The target is the nucleoside diphosphate kinase regulator, possibly just one domain of it. Its binding site spans helices, strands and loops, with both hydrophobic and charged side chains.

Target sequence: MQEKTRARRKPNIRIGASDHSKLIAFANAMAERNPDVSEELLLELDRARVVADGSIPDDVARMGSAVTFKPDTGEAKTVTLVFPGDADIAQGKISILTPIGTALIGLSPGQSISWTARDGRTHELEVLDVRKPGAPAPAETSALAAASDRA

Starting design, a 93-residue minibinder: NLYSDEMVEILAEGYDVARNSDNPALRLLASYLFREVLPERVRRRFRRRFGRGVDEVEDEEEVEEFAELLTEEEAPAQLALVLARHRAARRAQ

Predicted starting complex, target first:
Amino acid sequence: MQEKTRARRKPNIRIGASDHSKLIAFANAMAERNPDVSEELLLELDRARVVADGSIPDDVARMGSAVTFKPDTGEAKTVTLVFPGDADIAQGKISILTPIGTALIGLSPGQSISWTARDGRTHELEVLDVRKPGAPAPAETSALAAASDRA
Amino acid sequence: NLYSDEMVEILAEGYDVARNSDNPALRLLASYLFREVLPERVRRRFRRRFGRGVDEVEDEEEVEEFAELLTEEEAPAQLALVLARHRAARRAQ
């Protein structure tokens, strides 16, 4: 019996070993200033499936990926998954700590997943596209990188 | 405490920049911070400073969708970033 199809809590993220270590260091560094955020991040990292960095395929969302997804209630959006200190709403960079960011990690195009919004409501999303993390300027073809090139 | 006098001034300046931005994400960030994040004491201070314009909300549904893209703790930091970029742009003139 598959527990994943009937789970009531957030999916465990799959994260590369180097990103896992960086996020732990980030959580520890913010513990004094933002203890609640630090504790939440450490809880998510404790649940994470840590894998070797090279074992994550290019079309699987990971830290730094540009992900295009379609929520069940709205229009498709493109976001870049970043570490908590690098969030930048103006550039579409969202933190892994957000419910959307946590839900997207580990997904690839064509996959759908249920996620729970901050208000307790359950929604679904479908991943439409994943662009691997790359050099900021030349290799990235995400909607955000393309917009940056035109500005 | 997160809402020291210095932080409130940074947030107020960043809020004013964001709410007047051509970028709709920044206008939503400003609306979200004012409506959902600021304590009532700070909201009263914003009303005194900016007037009734702070109570005008575009689309509650859009603000609710926007709220899922950041944590509540990130909203003040995002406004501080908006202000820092605005100040840097003015120095480059």

At the start, the binder mainly uses helices 4 and 5 and the loop between them to meet target residues including Asp88, Ile89, Ile100, Trp115 and Arg118. All structures and binding changes here come from a computational model, not from measurement. Each trial mutates the best binder so far, called the reference, and is compared with it.

## Trial 1

What does E68G do in helix 4?

Result: Predicted binding is greatly improved, and the mutation is kept. Binder Glu68 lay against target Trp115 and Ala117 and hydrogen-bonded to the Arg118 backbone. Gly68 instead forms a backbone-to-backbone hydrogen bond with target Ile100. Having no side chain probably lets the helix settle closer.

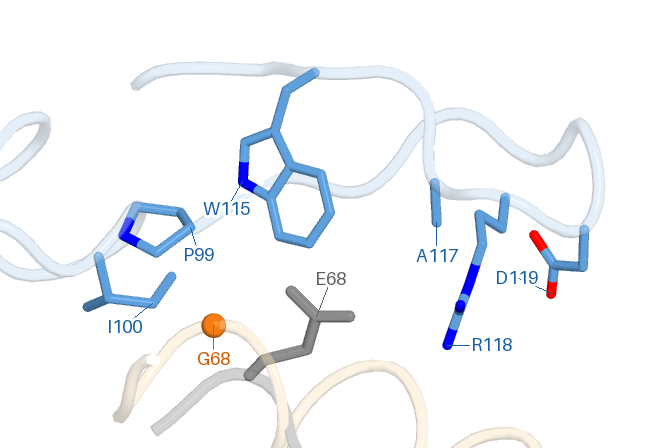
E68G near target Ile100, Trp115 and Arg118, with the old side chain in gray, the new residue in orange and target residues in blue. Only one of the repeated predictions is pictured each time, with dashes for its possible hydrogen bonds; the discussion ignores those that don't recur across predictions.

## Trial 2

How does E65I, a turn earlier, fare?

Result: It brings a predicted gain and joins the reference. Binder Glu65 hydrogen-bonded to target Thr73 but sat near the like charge of Asp72. Ile65 keeps a contact with target Pro71 and adds Lys77, Trp115 and His123, while binder Glu62 gains a salt bridge to target Lys77 and a hydrogen bond to the Glu75 backbone. A hydrophobic side chain seems to suit this ring-lined patch better than an acid.

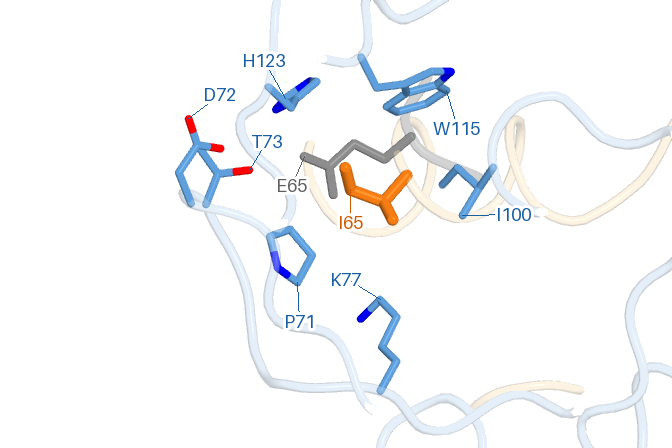
E65I among target Pro71, Asp72, Lys77, Trp115 and His123.

## Trial 3

What follows from P24I in helix 2?

Result: Predicted binding is essentially unchanged, so the reference stays. Binder Pro24 touched target Ala145, whereas isoleucine finds no lasting partner. That contact looks dispensable, although new bonds from binder Glu64 to target Arg121 and His123 may compensate.

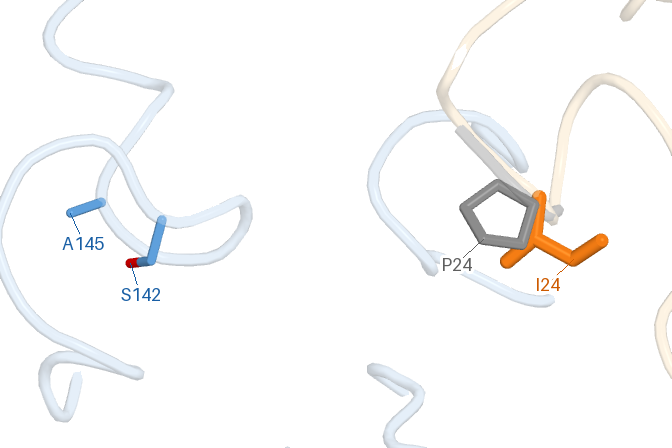
P24I beside target Ser142 and Ala145.

## Trial 4

What happens with Q78F in helix 5?

Result: The predicted loss is large. Binder Gln78 hydrogen-bonded to the backbone of target Ala87 and Ile89, which a phenyl ring cannot do. The variant cannot be placed reliably on the target, so blaming those bonds is an inference.

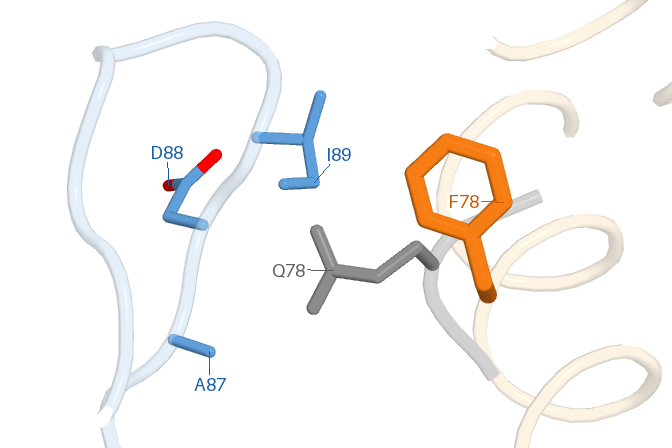
Q78F overlaid on the reference pose, near target Ala87, Asp88 and Ile89.

## Trial 5

How does helix 4 respond to E62Y?

Result: Predicted binding is sharply reduced. Tyrosine gives up the links to target Lys77 and Glu75 and makes no stable replacement. The missing negative charge is a likely cause.

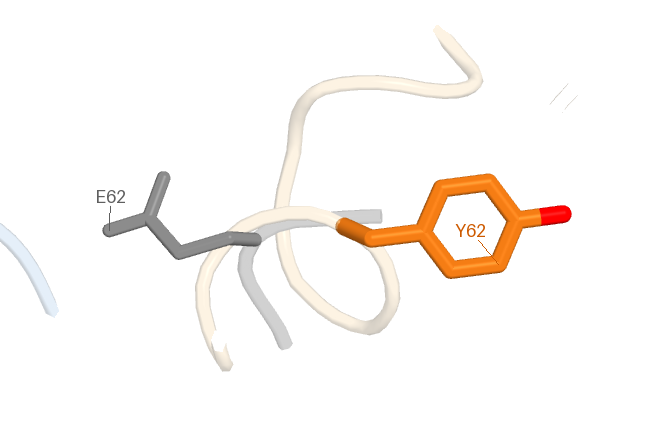
E62Y with the old binder overlaid on the new pose, and no target residue near enough to draw.

## Trial 6

What does the pair E62A/E73S do?

Result: It gives a large predicted loss, with no dependable pose. Alanine cannot keep the salt bridge to target Lys77, while binder Glu73 in helix 5 only grazed target Asn34. Position 62 is the likelier cause, but the pair does not separate them.

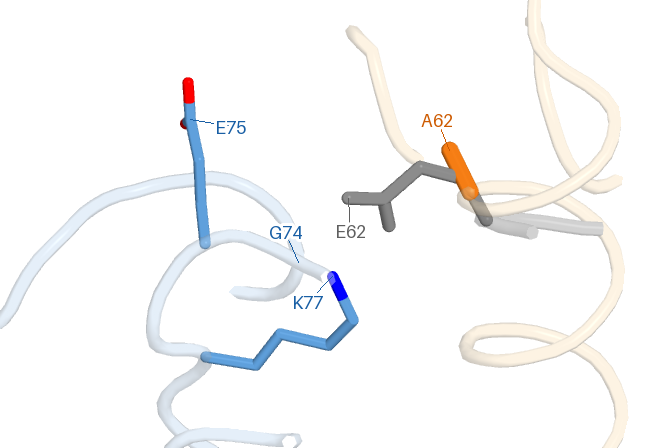
E62A overlaid on the reference pose, near target Gly74, Glu75 and Lys77.

## Trial 7

What about P24S/E74Y, in helices 2 and 5?

Result: Predicted binding is greatly reduced, and the binder's placement becomes uncertain. Binder Pro24 touched target Ala145, and binder Glu74 only brushed target Ala87, Ser95 and Thr98. These light contacts do not explain the loss.

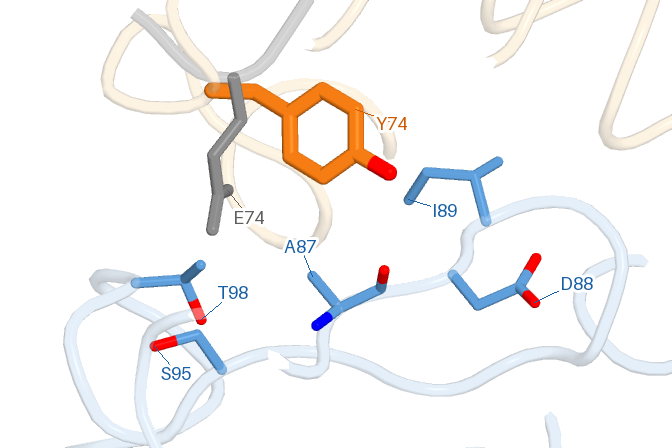
E74Y overlaid on the reference pose, near target Ala87, Ser95 and Thr98.

## Trial 8

How does L70I/R85K compare?

Result: There is no clear predicted change, and neither mutation is kept. In the binder's loop, Ile70 rests on target Ile89 as leucine did. In helix 5, Lys85 preserves the salt bridge to target Asp88. Both mutations conserve the local chemistry.

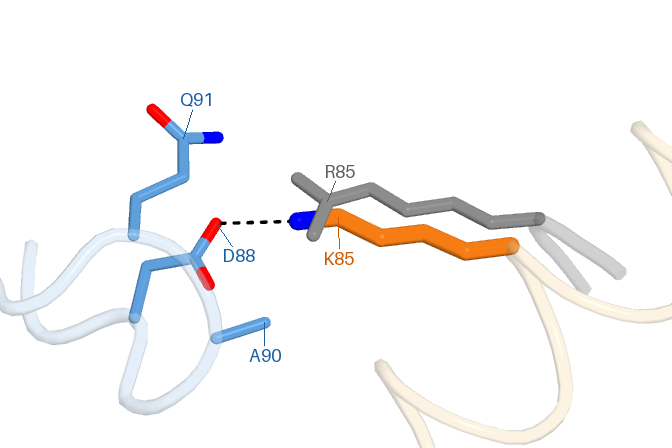
R85K beside target Asp88, Ala90 and Gln91.

## Trial 9

What is the effect of E64Q in helix 4?

Result: Predicted binding is about the same, so binder Glu64 stays. Glutamine still touches target Asp119 and removes a pairing of like charges, with no evident benefit. The hydrogen bond from binder Glu62 to target Glu75 also disappears, suggesting that it is not essential.

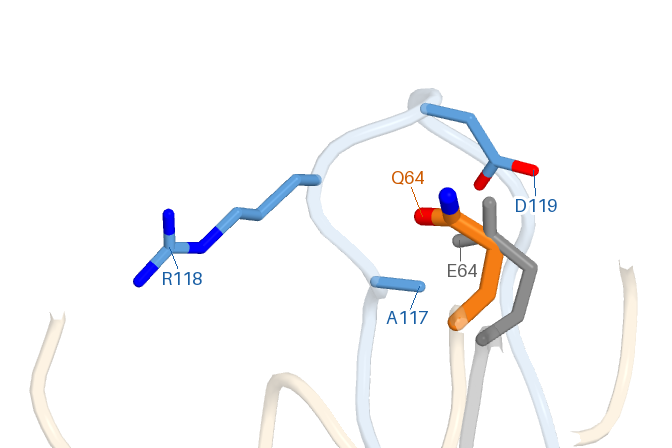
E64Q near target Ala117, Arg118 and Asp119.

## Trial 10

What does E73N do in helix 5?

Result: Predicted binding holds level, and the reference stands. Binder Glu73 hardly reached target Asn34 and asparagine has no regular partner, so little seems to be at stake here.

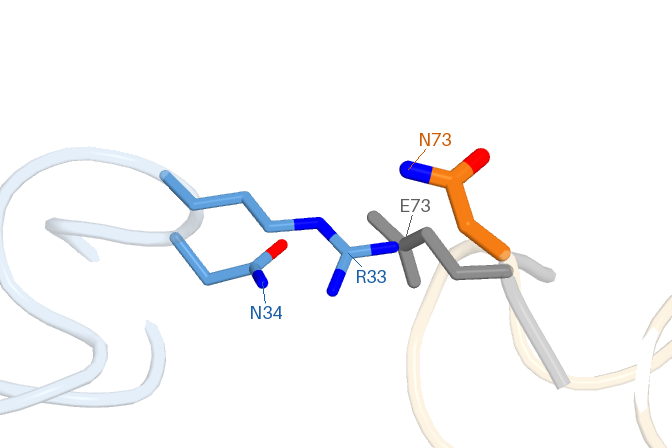
E73N near target Arg33 and Asn34.

## Trial 11

What comes of the neighbouring charge reversal, E72R?

Result: Predicted binding is roughly unchanged, and the mutation is set aside. The salt bridge from binder Glu72 to target Arg118 vanishes without replacement. It may be worth little, as is common when water competes for the charges.

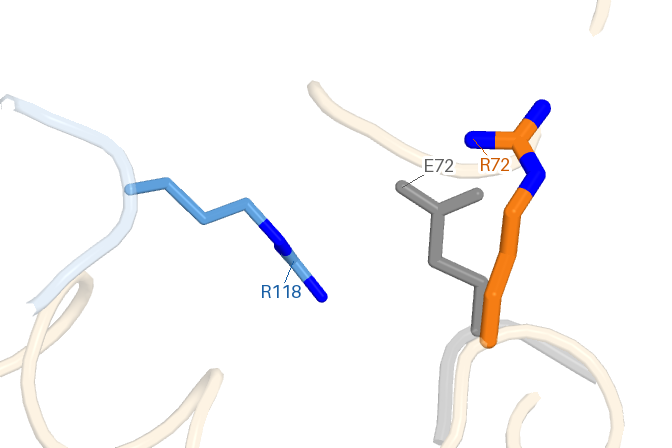
E72R beside target Arg118.

## Trial 12

How does A25M/E62Y fare?

Result: A large predicted loss follows. Binder position 25, in helix 2, shifts from target Leu144 to Ile89. Binder Tyr62 now touches target Thr73 and Gly74 but lacks the bridge to Lys77. E62Y alone was already costly, so methionine's own effect is unclear.

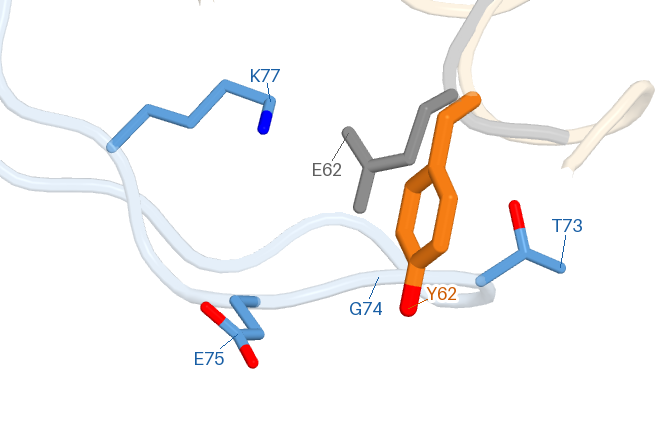
E62Y near target Thr73, Gly74, Glu75 and Lys77.

## Trial 13

What happens when G68V adds a branched side chain?

Result: Predicted binding is strongly reduced. Binder Val68 keeps the backbone bond to target Ile100 and lies against Pro99, Ile100 and Trp115, but binder Ala25, Glu62 and Glu64 lose contacts. The added bulk may disturb how the binder sits.

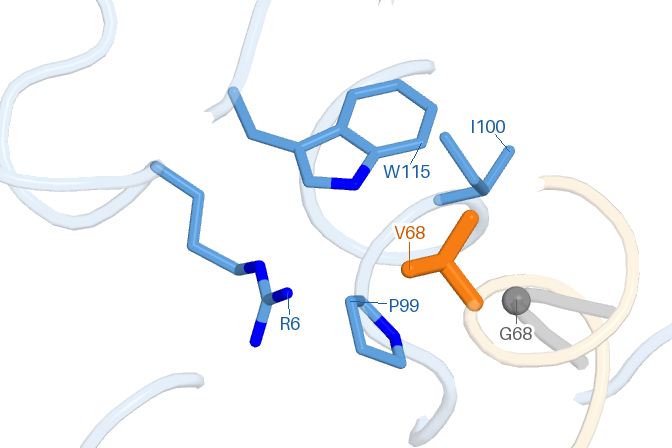
G68V among target Pro99, Ile100 and Trp115.

## Trial 14

What does I65W/Q78V do across helices 4 and 5?

Result: The predicted loss is large, and no trustworthy pose emerges. Tryptophan may crowd the patch around target Pro71 and Trp115, and valine cannot make glutamine's side-chain hydrogen bonds. Either or both could be responsible.

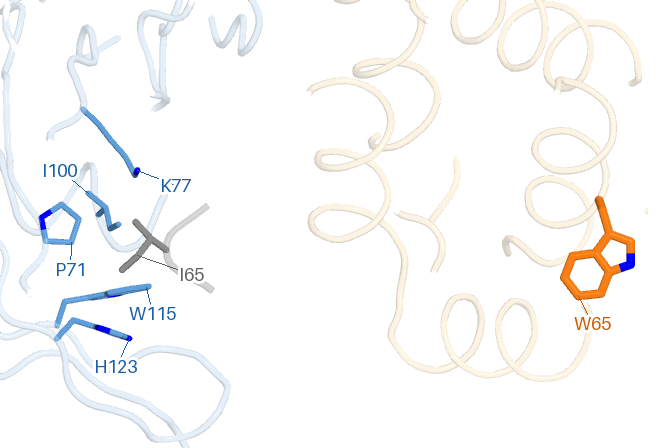
I65W overlaid on the reference pose, near target Pro71, Lys77, Trp115 and His123.

## Trial 15

How does the aromatic mutation G68F behave?

Result: Predicted binding is greatly reduced. Binder Phe68 touches target Pro99, Ile100 and Trp115 and retains the backbone bond, but binder Ile65 loses its contact with target Trp115. Glutamate, valine and phenylalanine all trail glycine, which suggests that there is little room here.

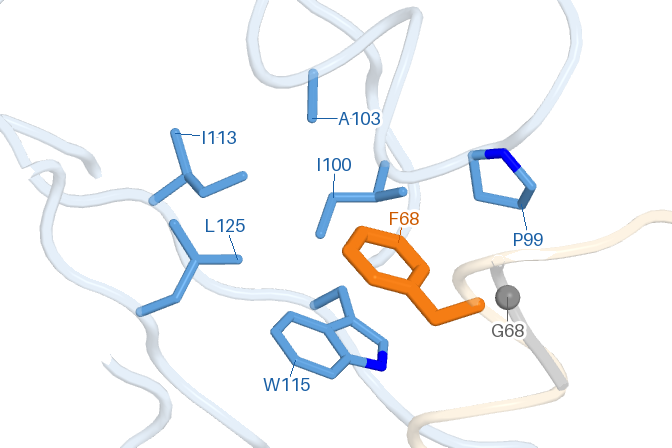
G68F among target Pro99, Ile100, Ile113 and Trp115.

## Trial 16

What follows from F66H/R85A?

Result: Predicted binding is reduced. In helix 4, binder Phe66 touched target Ile89 and Leu144, while the more polar histidine reaches only Ile89. Binder Ala85 cannot form the salt bridge to target Asp88. Both changes may contribute.

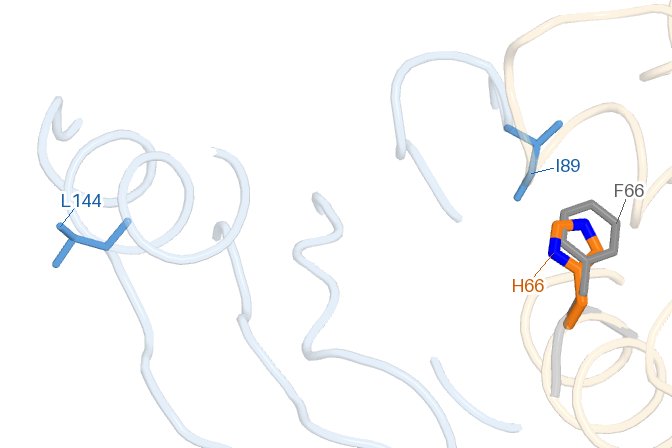
F66H beside target Ile89 and Leu144.

## Trial 17

What about R35H/L70I?

Result: Predicted binding is improved, and both mutations enter the reference. Binder position 35, in helix 2, has no persistent target contact before or after, and position 70 still rests on target Ile89. Binder Glu64 gains a hydrogen bond to target His123, and binder Thr71 meets target Thr98. Similar shifts brought no gain in trial 3, so the contacts leave this unexplained, and neither mutation is tested alone.

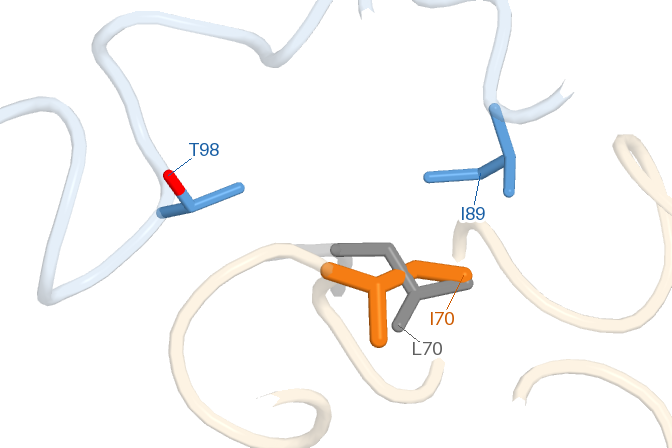
L70I near target Ile89 and Thr98.

## Trial 18

What does F66V do in helix 4?

Result: It gives a predicted loss. Valine loses touch with target Ile89 and Leu144, and binder Ile65 and Gln78 also give up some packing. Phenylalanine's large nonpolar ring probably spans a gap that valine cannot.

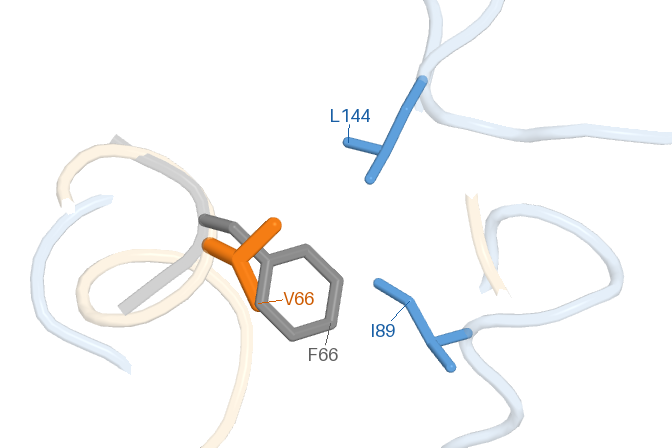
F66V beside target Ile89 and Leu144.

## The resulting design

The best design carries R35H/E65I/E68G/L70I, and its predicted binding is greatly improved over the start.

Final sequence: NLYSDEMVEILAEGYDVARNSDNPALRLLASYLFHEVLPERVRRRFRRRFGRGVDEVEDEEEVEIFAGLITEEEAPAQLALVLARHRAARRAQ

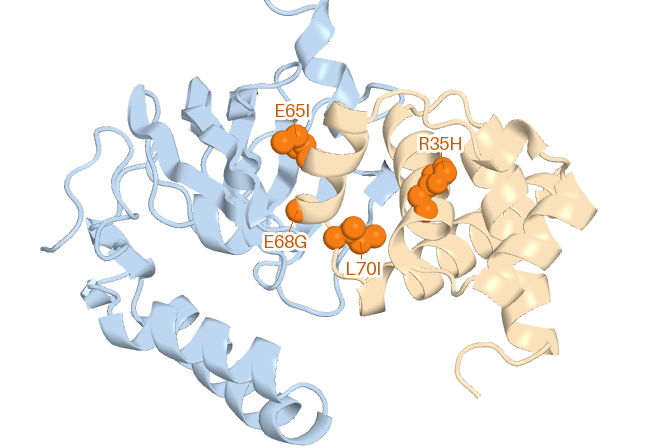
The final complex, with the target pale blue, the binder pale orange and side chains that differ from the start as orange spheres.

What does this target want from a binder?

The predictions favor a closely seated helix 4. That means glycine at binder position 68, bonded to the backbone of target Ile100, and isoleucine at 65, against target Pro71, Trp115 and His123. They also favor glutamate at binder position 62, facing target Lys77, and phenylalanine at 66, spanning target Ile89 and Leu144. Binder Leu69 adds hydrophobic contact with target Phe69, Ile94 and Ile100, though it is never varied.

Beyond that helix, the modelled interface favors binder Gln78 for its hydrogen bonds to the target backbone. An aliphatic side chain at binder position 70 suits target Ile89, and a positive charge at 85 probably helps opposite target Asp88. Binder positions 24, 64, 72 and 73 tolerate the single mutations tried. The predictions argue against adding bulk at 68, removing the acid at 62, shrinking the side chain at 66 or making 78 hydrophobic.